Edits to a nanobody against a Streptomycetaceae anti-anti-sigma factor

Target sequence: MSQVSFAVRRGGGGAGPVVLALTGDIDRDESVVLAEAAASVGEGDRDLRVDLSGVRFMDSSGLHFLVALRNEAEARGARFSLSGVRPQAARLVRLVGLEDFLGLPPETRSA

Starting nanobody (VHH, 113 residues): QVQLVESGGGLVQPGRSLRLSCAASGYTESFLLMAWYRQAPGKQRELVASINIVGKTNYADSVKGRFTISRDNGKNTVYLQMNSLKPEDTAVYYCNVLGTDYWGQGTQVTVSS

Here is the predicted structure of the unmutated complex.
């Protein structure tokens, strides 16, 4: 069984972003689940928000996944955002310098 | 299997230039962060320069203004242009892709009269 799962929410009233919520640990072994998640949100005109509040650990394969989603959203004219990024994932994003590209909130902004 | 191959090292006089290349093979995705490190005899390996997937760069203070890191538009090849070389730049230069244990075998740069 995969160590990560996802849920897709398409806000009430048909407005607002599509939310992809991930739960669990993300590493190279989760490529199939991540591909399914990407396919579930890869179409349409709506903005994409990825909710990482359920993700305590992520390696570089998780970052590749986020970059791919951001690029795919931008290619179809949609905005990409992150929410709920936990400390370990945030450190990885900052280590590779992708905080502005992925829209990671500043360390001192908590609201 | 991923392989990294550094090239472009050599023996040069102070004030001259060299251009290092790092070619990655066996890697099907764009790298998130590629970096050049160097190690002089008896010293620890130190970061020289890095470039990420969106082109953002960082440099060690000792090389800022003299060295330029760049990447190929085609992916997975990174260059280090080293201008105004000094004897202190003498080292083996290595490239590395963050998130992997893949290191190249290194290329020797020697700056000497």
């Amino acid at each position: 069984m995969s160590q990560v799962s996802f849920a897709v929410r398409r806000g009430g009233g048909g407005a607002g972003p599509v939310v992809l919520a991930l739960t669990g640990d993300i590493d190279r072994d989760e490529s199939v689940v991540l591909a399914e998640a990407a396919a579930s949100v890869g179409e349409g005109d709506r903005d994409l928000r990825v909710d990482l509040s359920g993700v305590r650990f992520m390696d570089s394969s998780g970052l590749h996944f986020l970059v791919a989603l951001r690029n795919e959203a931008e290619a179809r004219g949609a905005r990409f955002s992150l929410s709920g990024v936990r400390p370990q994932a945030a450190r990885l994003v900052r280590l590779v310098g992708l905080e502005d590209f992925l829209g990671l909130p500043p360390e001192t902004r908590s609201a | 299997q991923v392989q990294l191959v550094e090239s472009g090292g050599g023996l040069v006089q102070p004030g001259r230039s060299l251009r290092l290349s790092c070619a990655a093979s066996g890697y099907t995705e764009s790298f998130l962060l590629m970096a050049w490190y160097r190690q002089a005899p008896g010293k620890q390996r130190e970061l020289v320069a890095s470039i990420n997937i969106v082109g953002k760069t960082n440099y060690a203070d000792s090389v800022k203004g003299r060295f330029t890191i760049s990447r190929d538009n085609g992916k997975n090849t990174v260059y280090l242009q080293m201008n105004s070389l000094k004897p202190e730049d003498t080292a083996v230069y290595y490239c590395n892709v963050l998130g992997t244990d893949y290191w190249g075998q290194g290329t020797q740069v020697t700056v000497s009269s």

The site on the anti-anti-sigma factor was largely helical, with S60, L63 and H64 in one stretch and L95, V96, L98, E99 and F101 around the loop residue G97 in another. The binder's CDR1 lay mainly against the first stretch, and its CDR2 and CDR3 against the second. Numbering is sequential along each chain and follows no antibody scheme. All structures and binding effects described here, however plausible, were computed and not measured. Each round edited the best design so far, the incumbent, and edits always refer to binder residues.

Round 1. Y27F/V54A/L98F/G99S touched all three CDRs. Y27 had grazed target H64, V54 had packed on target L98 and F101, binder L98 had rested on target L95, and G99 had no steady contact. The variant came out behind the starting design in the prediction and could not be placed reliably on the target. Alanine may have been too small to cover the hydrophobic patch under V54, but no one edit could be blamed.

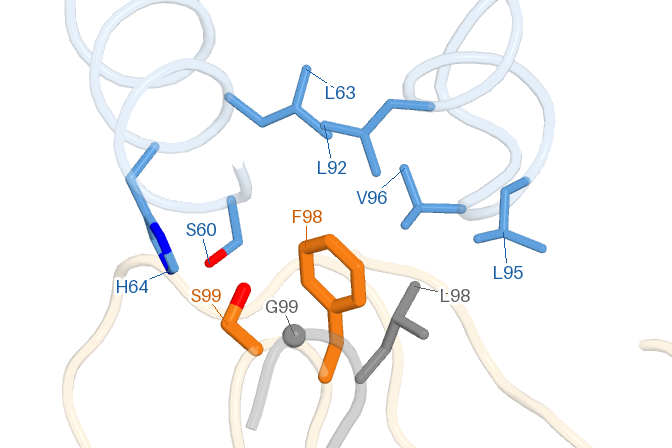
L98F and G99S laid onto the earlier pose near target S60, L95 and V96, with old side chains gray, new ones orange and target residues blue. Throughout, dashed lines are the polar contacts of just the one model drawn; only those that persist from model to model count as bonds in the text.

Round 2. E29T/S30H/L32T/N52Q replaced E29, which hydrogen-bonded to target H64, and S30, which brushed it. L32 had packed on target S60, L63 and H64, and N52 had hydrogen-bonded to the backbone of target V96 and G97. This design was expected to be a weaker binder and had no dependable pose. Both hydrogen-bonding side chains changed length while the leucine shrank, and any of these changes might have mattered.

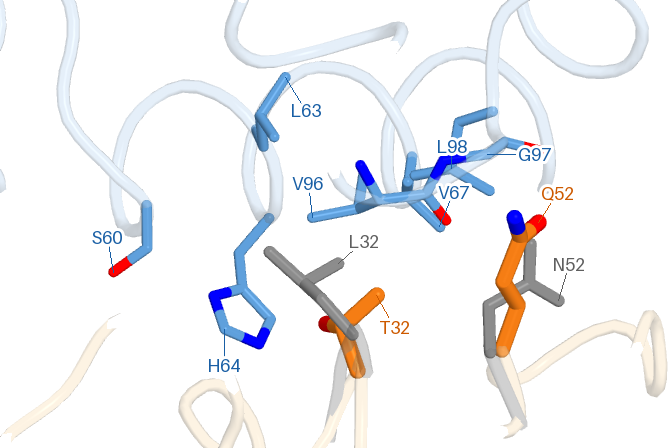
L32T and N52Q laid onto the earlier pose beside target L63, H64, V96 and G97.

Round 3. E29F exchanged the CDR1 glutamate bonded to target H64 for an aromatic ring. It came out behind in the prediction, with its placement uncertain. Phenylalanine can stack on histidine but cannot replace a carboxylate's hydrogen bond, which the starting pose probably relied on.

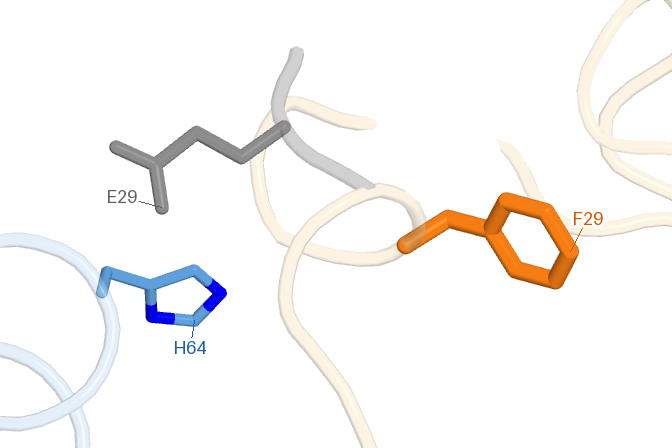
E29F laid onto the earlier pose next to target H64.

Round 4. L32A cut the CDR1 leucine lying on target S60, L63 and H64 down to a methyl group. A weaker binder was expected, and no convincing complex emerged. Alanine presumably left a gap where leucine had covered the helix.

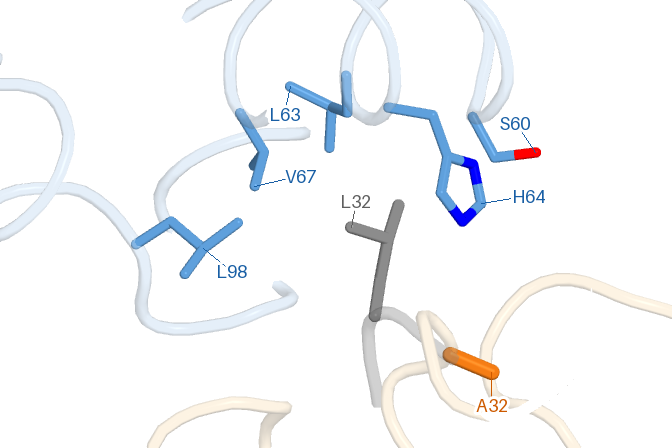
L32A laid onto the earlier pose facing target S60, L63 and H64.

Round 5. E29L/V54Y/K56H/G99A altered the partner of target H64, the valine on target L98 and F101, the lysine forming a salt bridge with target E99, and a CDR3 glycine without steady contacts. The prediction put this variant behind the incumbent and left its pose unresolved. Leucine lacks a polar tip, histidine is mostly neutral and tyrosine needs more room than valine, so several explanations were possible.

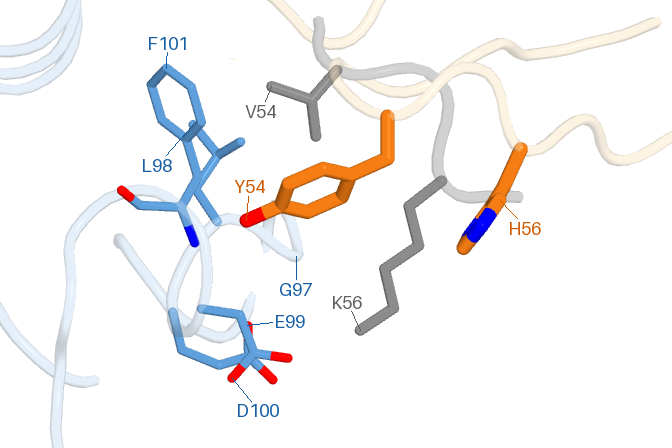
V54Y and K56H near target L98, E99 and F101.

Round 6. E29I put a branched hydrocarbon in place of the glutamate hydrogen-bonded to target H64. The design was expected to be a weaker binder, and its position on the target was doubtful. As with phenylalanine, the missing hydrogen-bond acceptor was a likely cause.

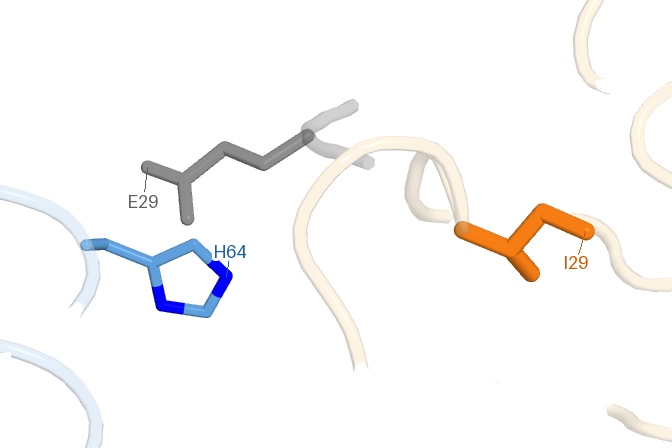
E29I laid onto the earlier pose beside target H64.

Round 7. Y27K/L32I/N52M/L98F changed the tyrosine skimming target H64, the leucine on target S60, L63 and H64, the asparagine bonded to the target backbone at V96 and G97, and the CDR3 leucine on target L95. It came out behind in the prediction, without a trustworthy pose. Methionine could not have reproduced the amide's hydrogen bonding, though its effect was not separated from the others.

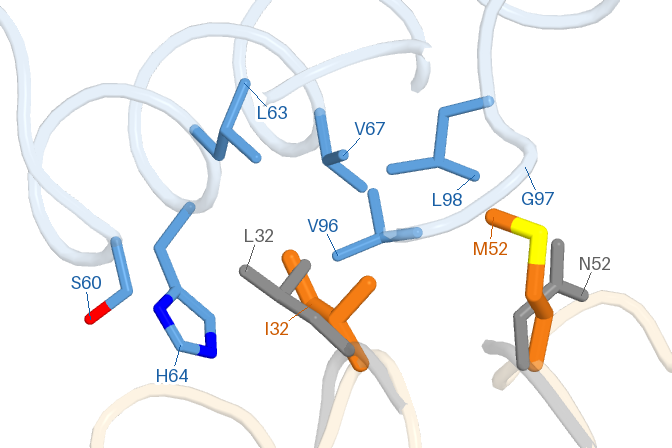
L32I and N52M laid onto the earlier pose near target L63, H64, V96 and G97.

Round 8. E29D shortened the side chain bonded to target H64 by one carbon and kept its charge. This too was expected to be a weaker binder, and it found no settled placement. Negative charge alone was apparently insufficient, and in the starting pose the carboxylate may have needed glutamate's reach.

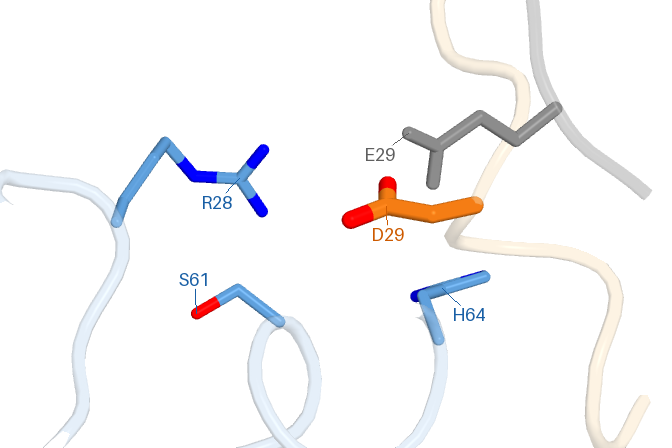
E29D laid onto the earlier pose with target R28, S61 and H64.

Round 9. Y27L/S30R/L32R/L98I replaced two residues at the fringe of target H64, the leucine on target S60, L63 and H64, and the CDR3 leucine on target L95. The variant fell behind in the prediction and gave no reliable complex. Arginine at 32 would have put a long, charged group on a partly nonpolar surface, one possible cause among several.

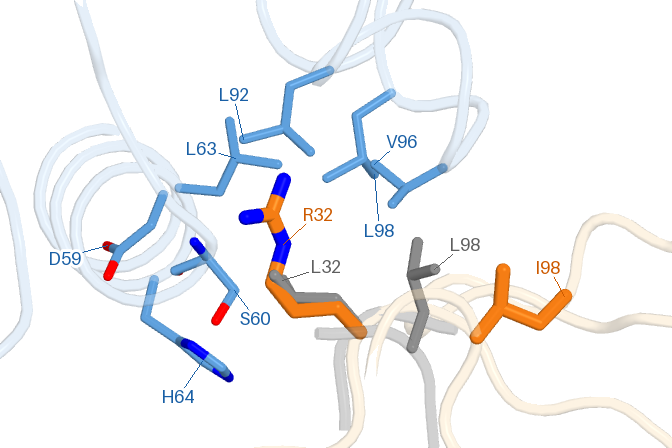
L32R and L98I laid onto the earlier pose near target S60, L63, H64 and V96.

Round 10. Y27K/E29T/L32F/G99N edited three CDR1 residues touching target H64, with L32 also on target S60 and L63, and the noncontacting CDR3 glycine. A weaker binder was predicted, with an uncertain pose. Threonine probably fell short of the histidine and phenylalanine may have crowded the helix, but neither was tested alone.

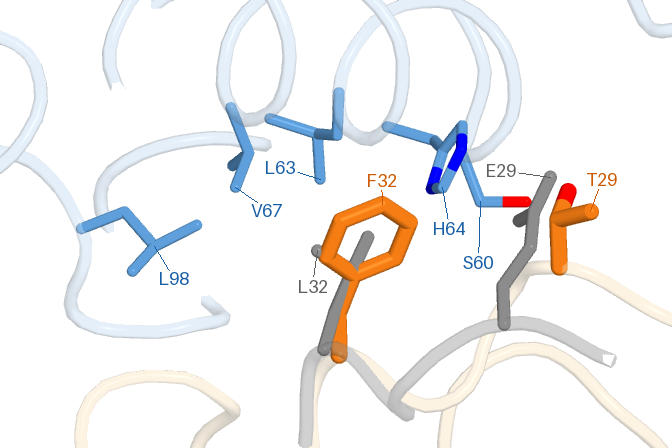
L32F and E29T near target S60, L63 and H64.

Round 11. L32N substituted a polar residue of similar size for the leucine on target S60, L63 and H64. It came out behind in the prediction and could not be positioned with confidence. Taken with L32A, this suggested that the position needed nonpolar character as well as bulk.

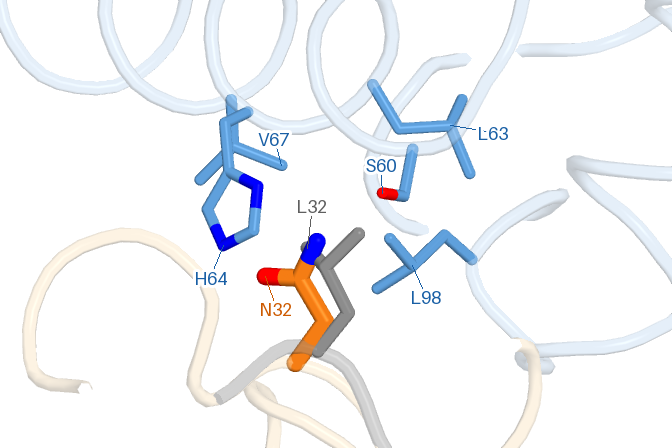
L32N laid onto the earlier pose against target S60, L63 and H64.

Round 12. S30N/L33F/I53T/K56R spanned CDR1 and CDR2. S30 had lightly touched target H64, L33 had packed on target V96, I53 had packed on target L98, and K56 had paired with target E99. The design was expected to be a weaker binder and lacked a credible pose. Arginine kept the charge, so the changes to the two hydrophobic contacts were plausible, though unproven, causes.

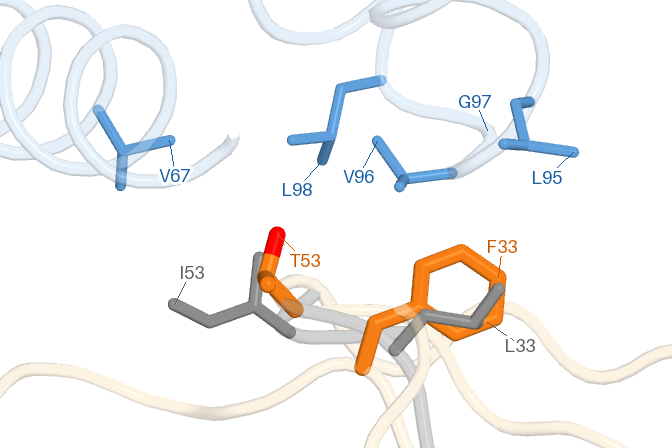
L33F and I53T laid onto the earlier pose near target L95, V96 and L98.

Round 13. L98N turned the CDR3 leucine packed on target L95 into a polar amide. The variant came out ahead in the prediction and became the incumbent. N98 made only glancing contact with target S60, L95 and V96, while binder S30 gained packing on target S60. Giving up the leucine may have let CDR1 settle closer to the helix, although the light contacts of N98 did not themselves explain the gain.

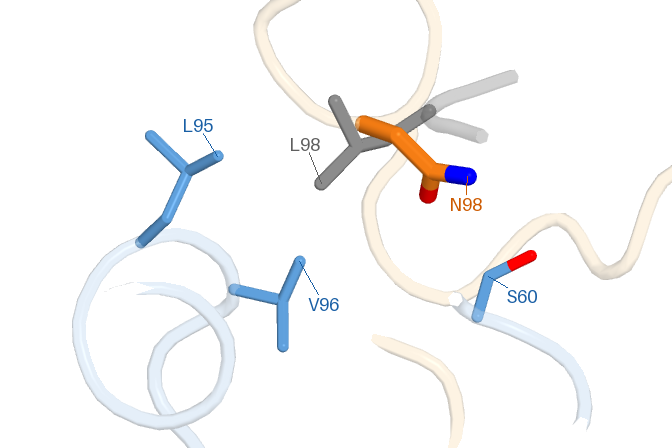
L98N with target S60, L95 and V96.

Round 14. N52D, made on the incumbent carrying N98, replaced the CDR2 amide bonded to the backbone of target V96 and G97 with a carboxylate. It was expected to be a much weaker binder, and no reliable pose remained. Aspartate has nearly the same shape but cannot donate a side-chain hydrogen bond, and its charge would be unfavorable beside backbone carbonyls. Glutamine and methionine had also appeared in losing combinations, consistent with a need for both the donor and its short reach.

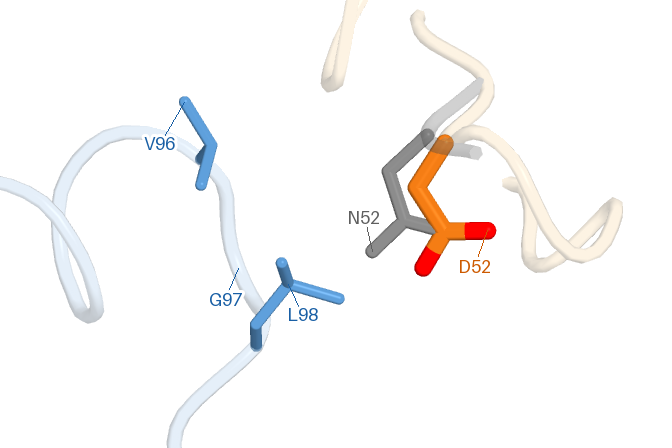
N52D laid onto the earlier pose beside target V96, G97 and L98.

Round 15. L33F enlarged the CDR1 leucine packed on target V96. The design came out far behind in the prediction, with no dependable placement. The rigid ring probably did not fit the space against the valine, which may also have contributed to the result of round 12.

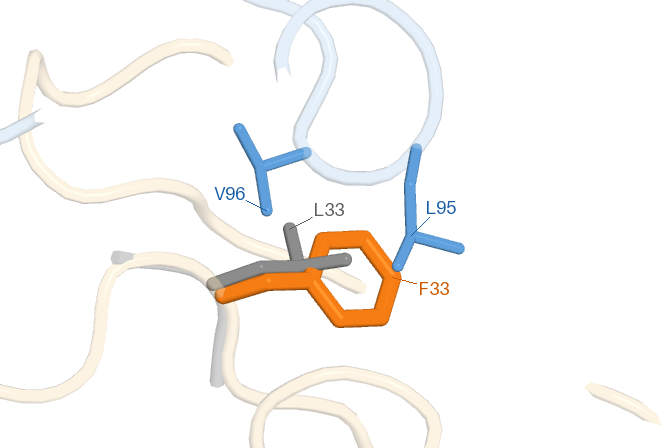
L33F next to target L95 and V96.

Round 16. S30F replaced a CDR1 serine that by then packed on target S60 and hydrogen-bonded to it through the backbone. This variant was expected to be a stronger binder and was carried forward. F30 packed on target S60, S61 and H64, although the backbone bond was no longer seen and I53 lost its packing on target L98. The ring likely paid for these losses by covering more of the helix. Histidine, arginine and asparagine had been tried here only among other edits, so their own effects were unknown.

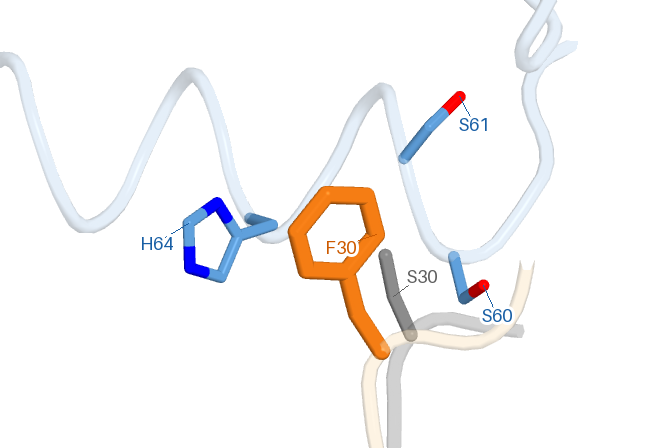
S30F against target S60, S61 and H64.

Round 17. E29Q/F31I/T57I/N58D changed four peripheral residues. E29 now only grazed target S60, and F31 in CDR1 and T57 and N58 in CDR2 had no steady contacts. The prediction placed the variant ahead, and all four edits were kept. Q29 still just brushed target S60 and the other three stayed clear, but F30 gained a backbone hydrogen bond to target S60 and V54 added packing on target V67. An indirect adjustment of the loops was plausible, though no single edit could be credited. Position 29 may have become more tolerant once it no longer bonded to target H64.

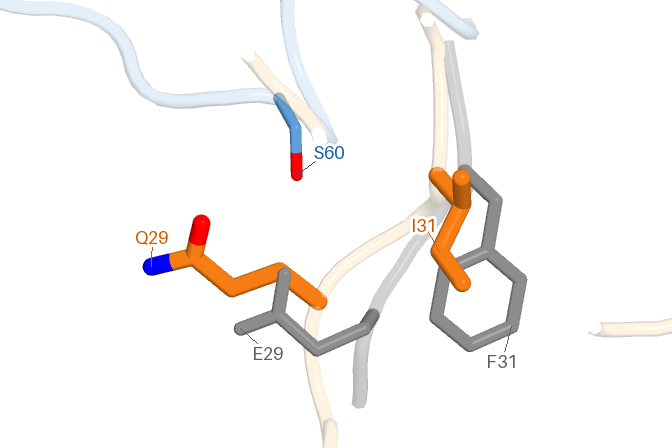
E29Q and F31I with target S60.

Round 18. Q29L/F30S/D58N/N98L restored three starting residues and put leucine at 29. Q29 had grazed target S60, F30 had bonded to S60 and covered it along with S61 and H64, D58 had no steady contact, and N98 had skimmed target S60, L95 and V96. A much weaker binder was expected. L29 packed on target H64 and S30 made a backbone hydrogen bond to it, but N58 stayed clear, binder L98 only brushed target V96, and V54 lost target V67. Undoing two edits that had each helped alone was the likeliest reason for the drop.

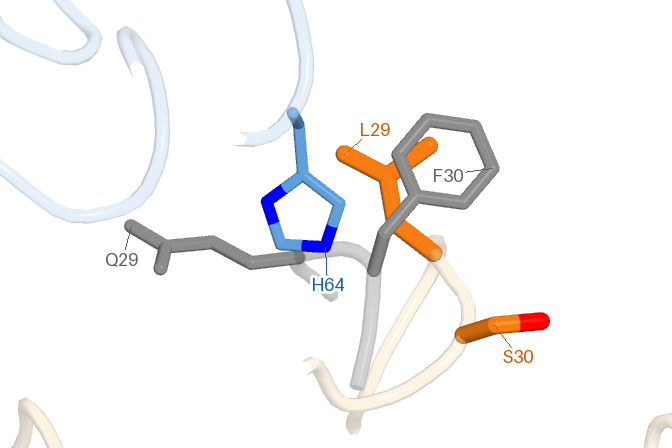
F30S and Q29L near target H64, with the old binder laid onto the new pose.

Round 19. T100S removed a methyl group from a CDR3 residue with no steady target contact. The variant came out about level in the prediction, and the incumbent was retained. S100 also stayed off the target, which probably explained the indifference. V54 lost its packing on target V67, suggesting that this contact counted for little.

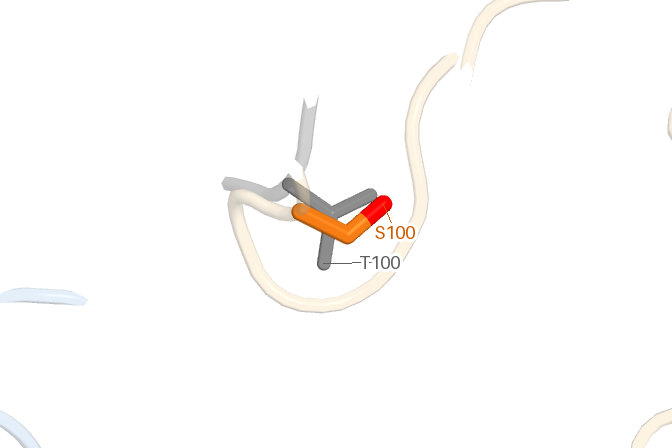
T100S, with no target residue close enough to be drawn.

The best design was that of round 17, carrying E29Q/S30F/F31I/T57I/N58D/L98N. It was expected to be a much stronger binder than the starting nanobody, although its modelled interface was only moderately confident.

Final sequence: QVQLVESGGGLVQPGRSLRLSCAASGYTQFILLMAWYRQAPGKQRELVASINIVGKIDYADSVKGRFTISRDNGKNTVYLQMNSLKPEDTAVYYCNVNGTDYWGQGTQVTVSS

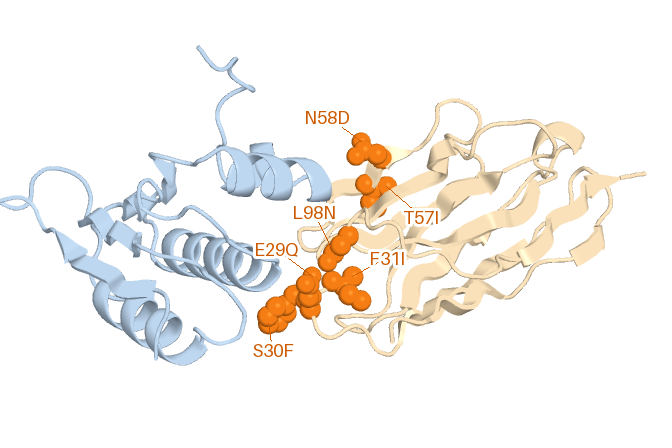
The final complex, with the target pale blue, the binder pale orange and side chains that differ from the start as orange spheres.

Against this target, the predictions favored a mostly hydrophobic interface with hydrogen bonds involving the backbone. In CDR1, that meant an aromatic F30 over target S60, S61 and H64, with leucines at 32, on target S60, L63 and V96, and at 33, on target V96. In CDR2, it meant the short amide of N52 at the backbone of target V96 and G97. Beside it, I53 touched target L98 again in the final model and V54 covered target V67, L98 and F101, though neither was edited alone. In CDR3, asparagine was preferred to leucine at binder position 98. The initial bonds from binder E29 to target H64 and from binder K56 to target E99 were not among the final design's main contacts.

The predictions argued against alanine or a polar residue at 32, a ring at 33 and an acid at 52. They also disfavored shortening position 29, or making it nonpolar, while it bonded to target H64.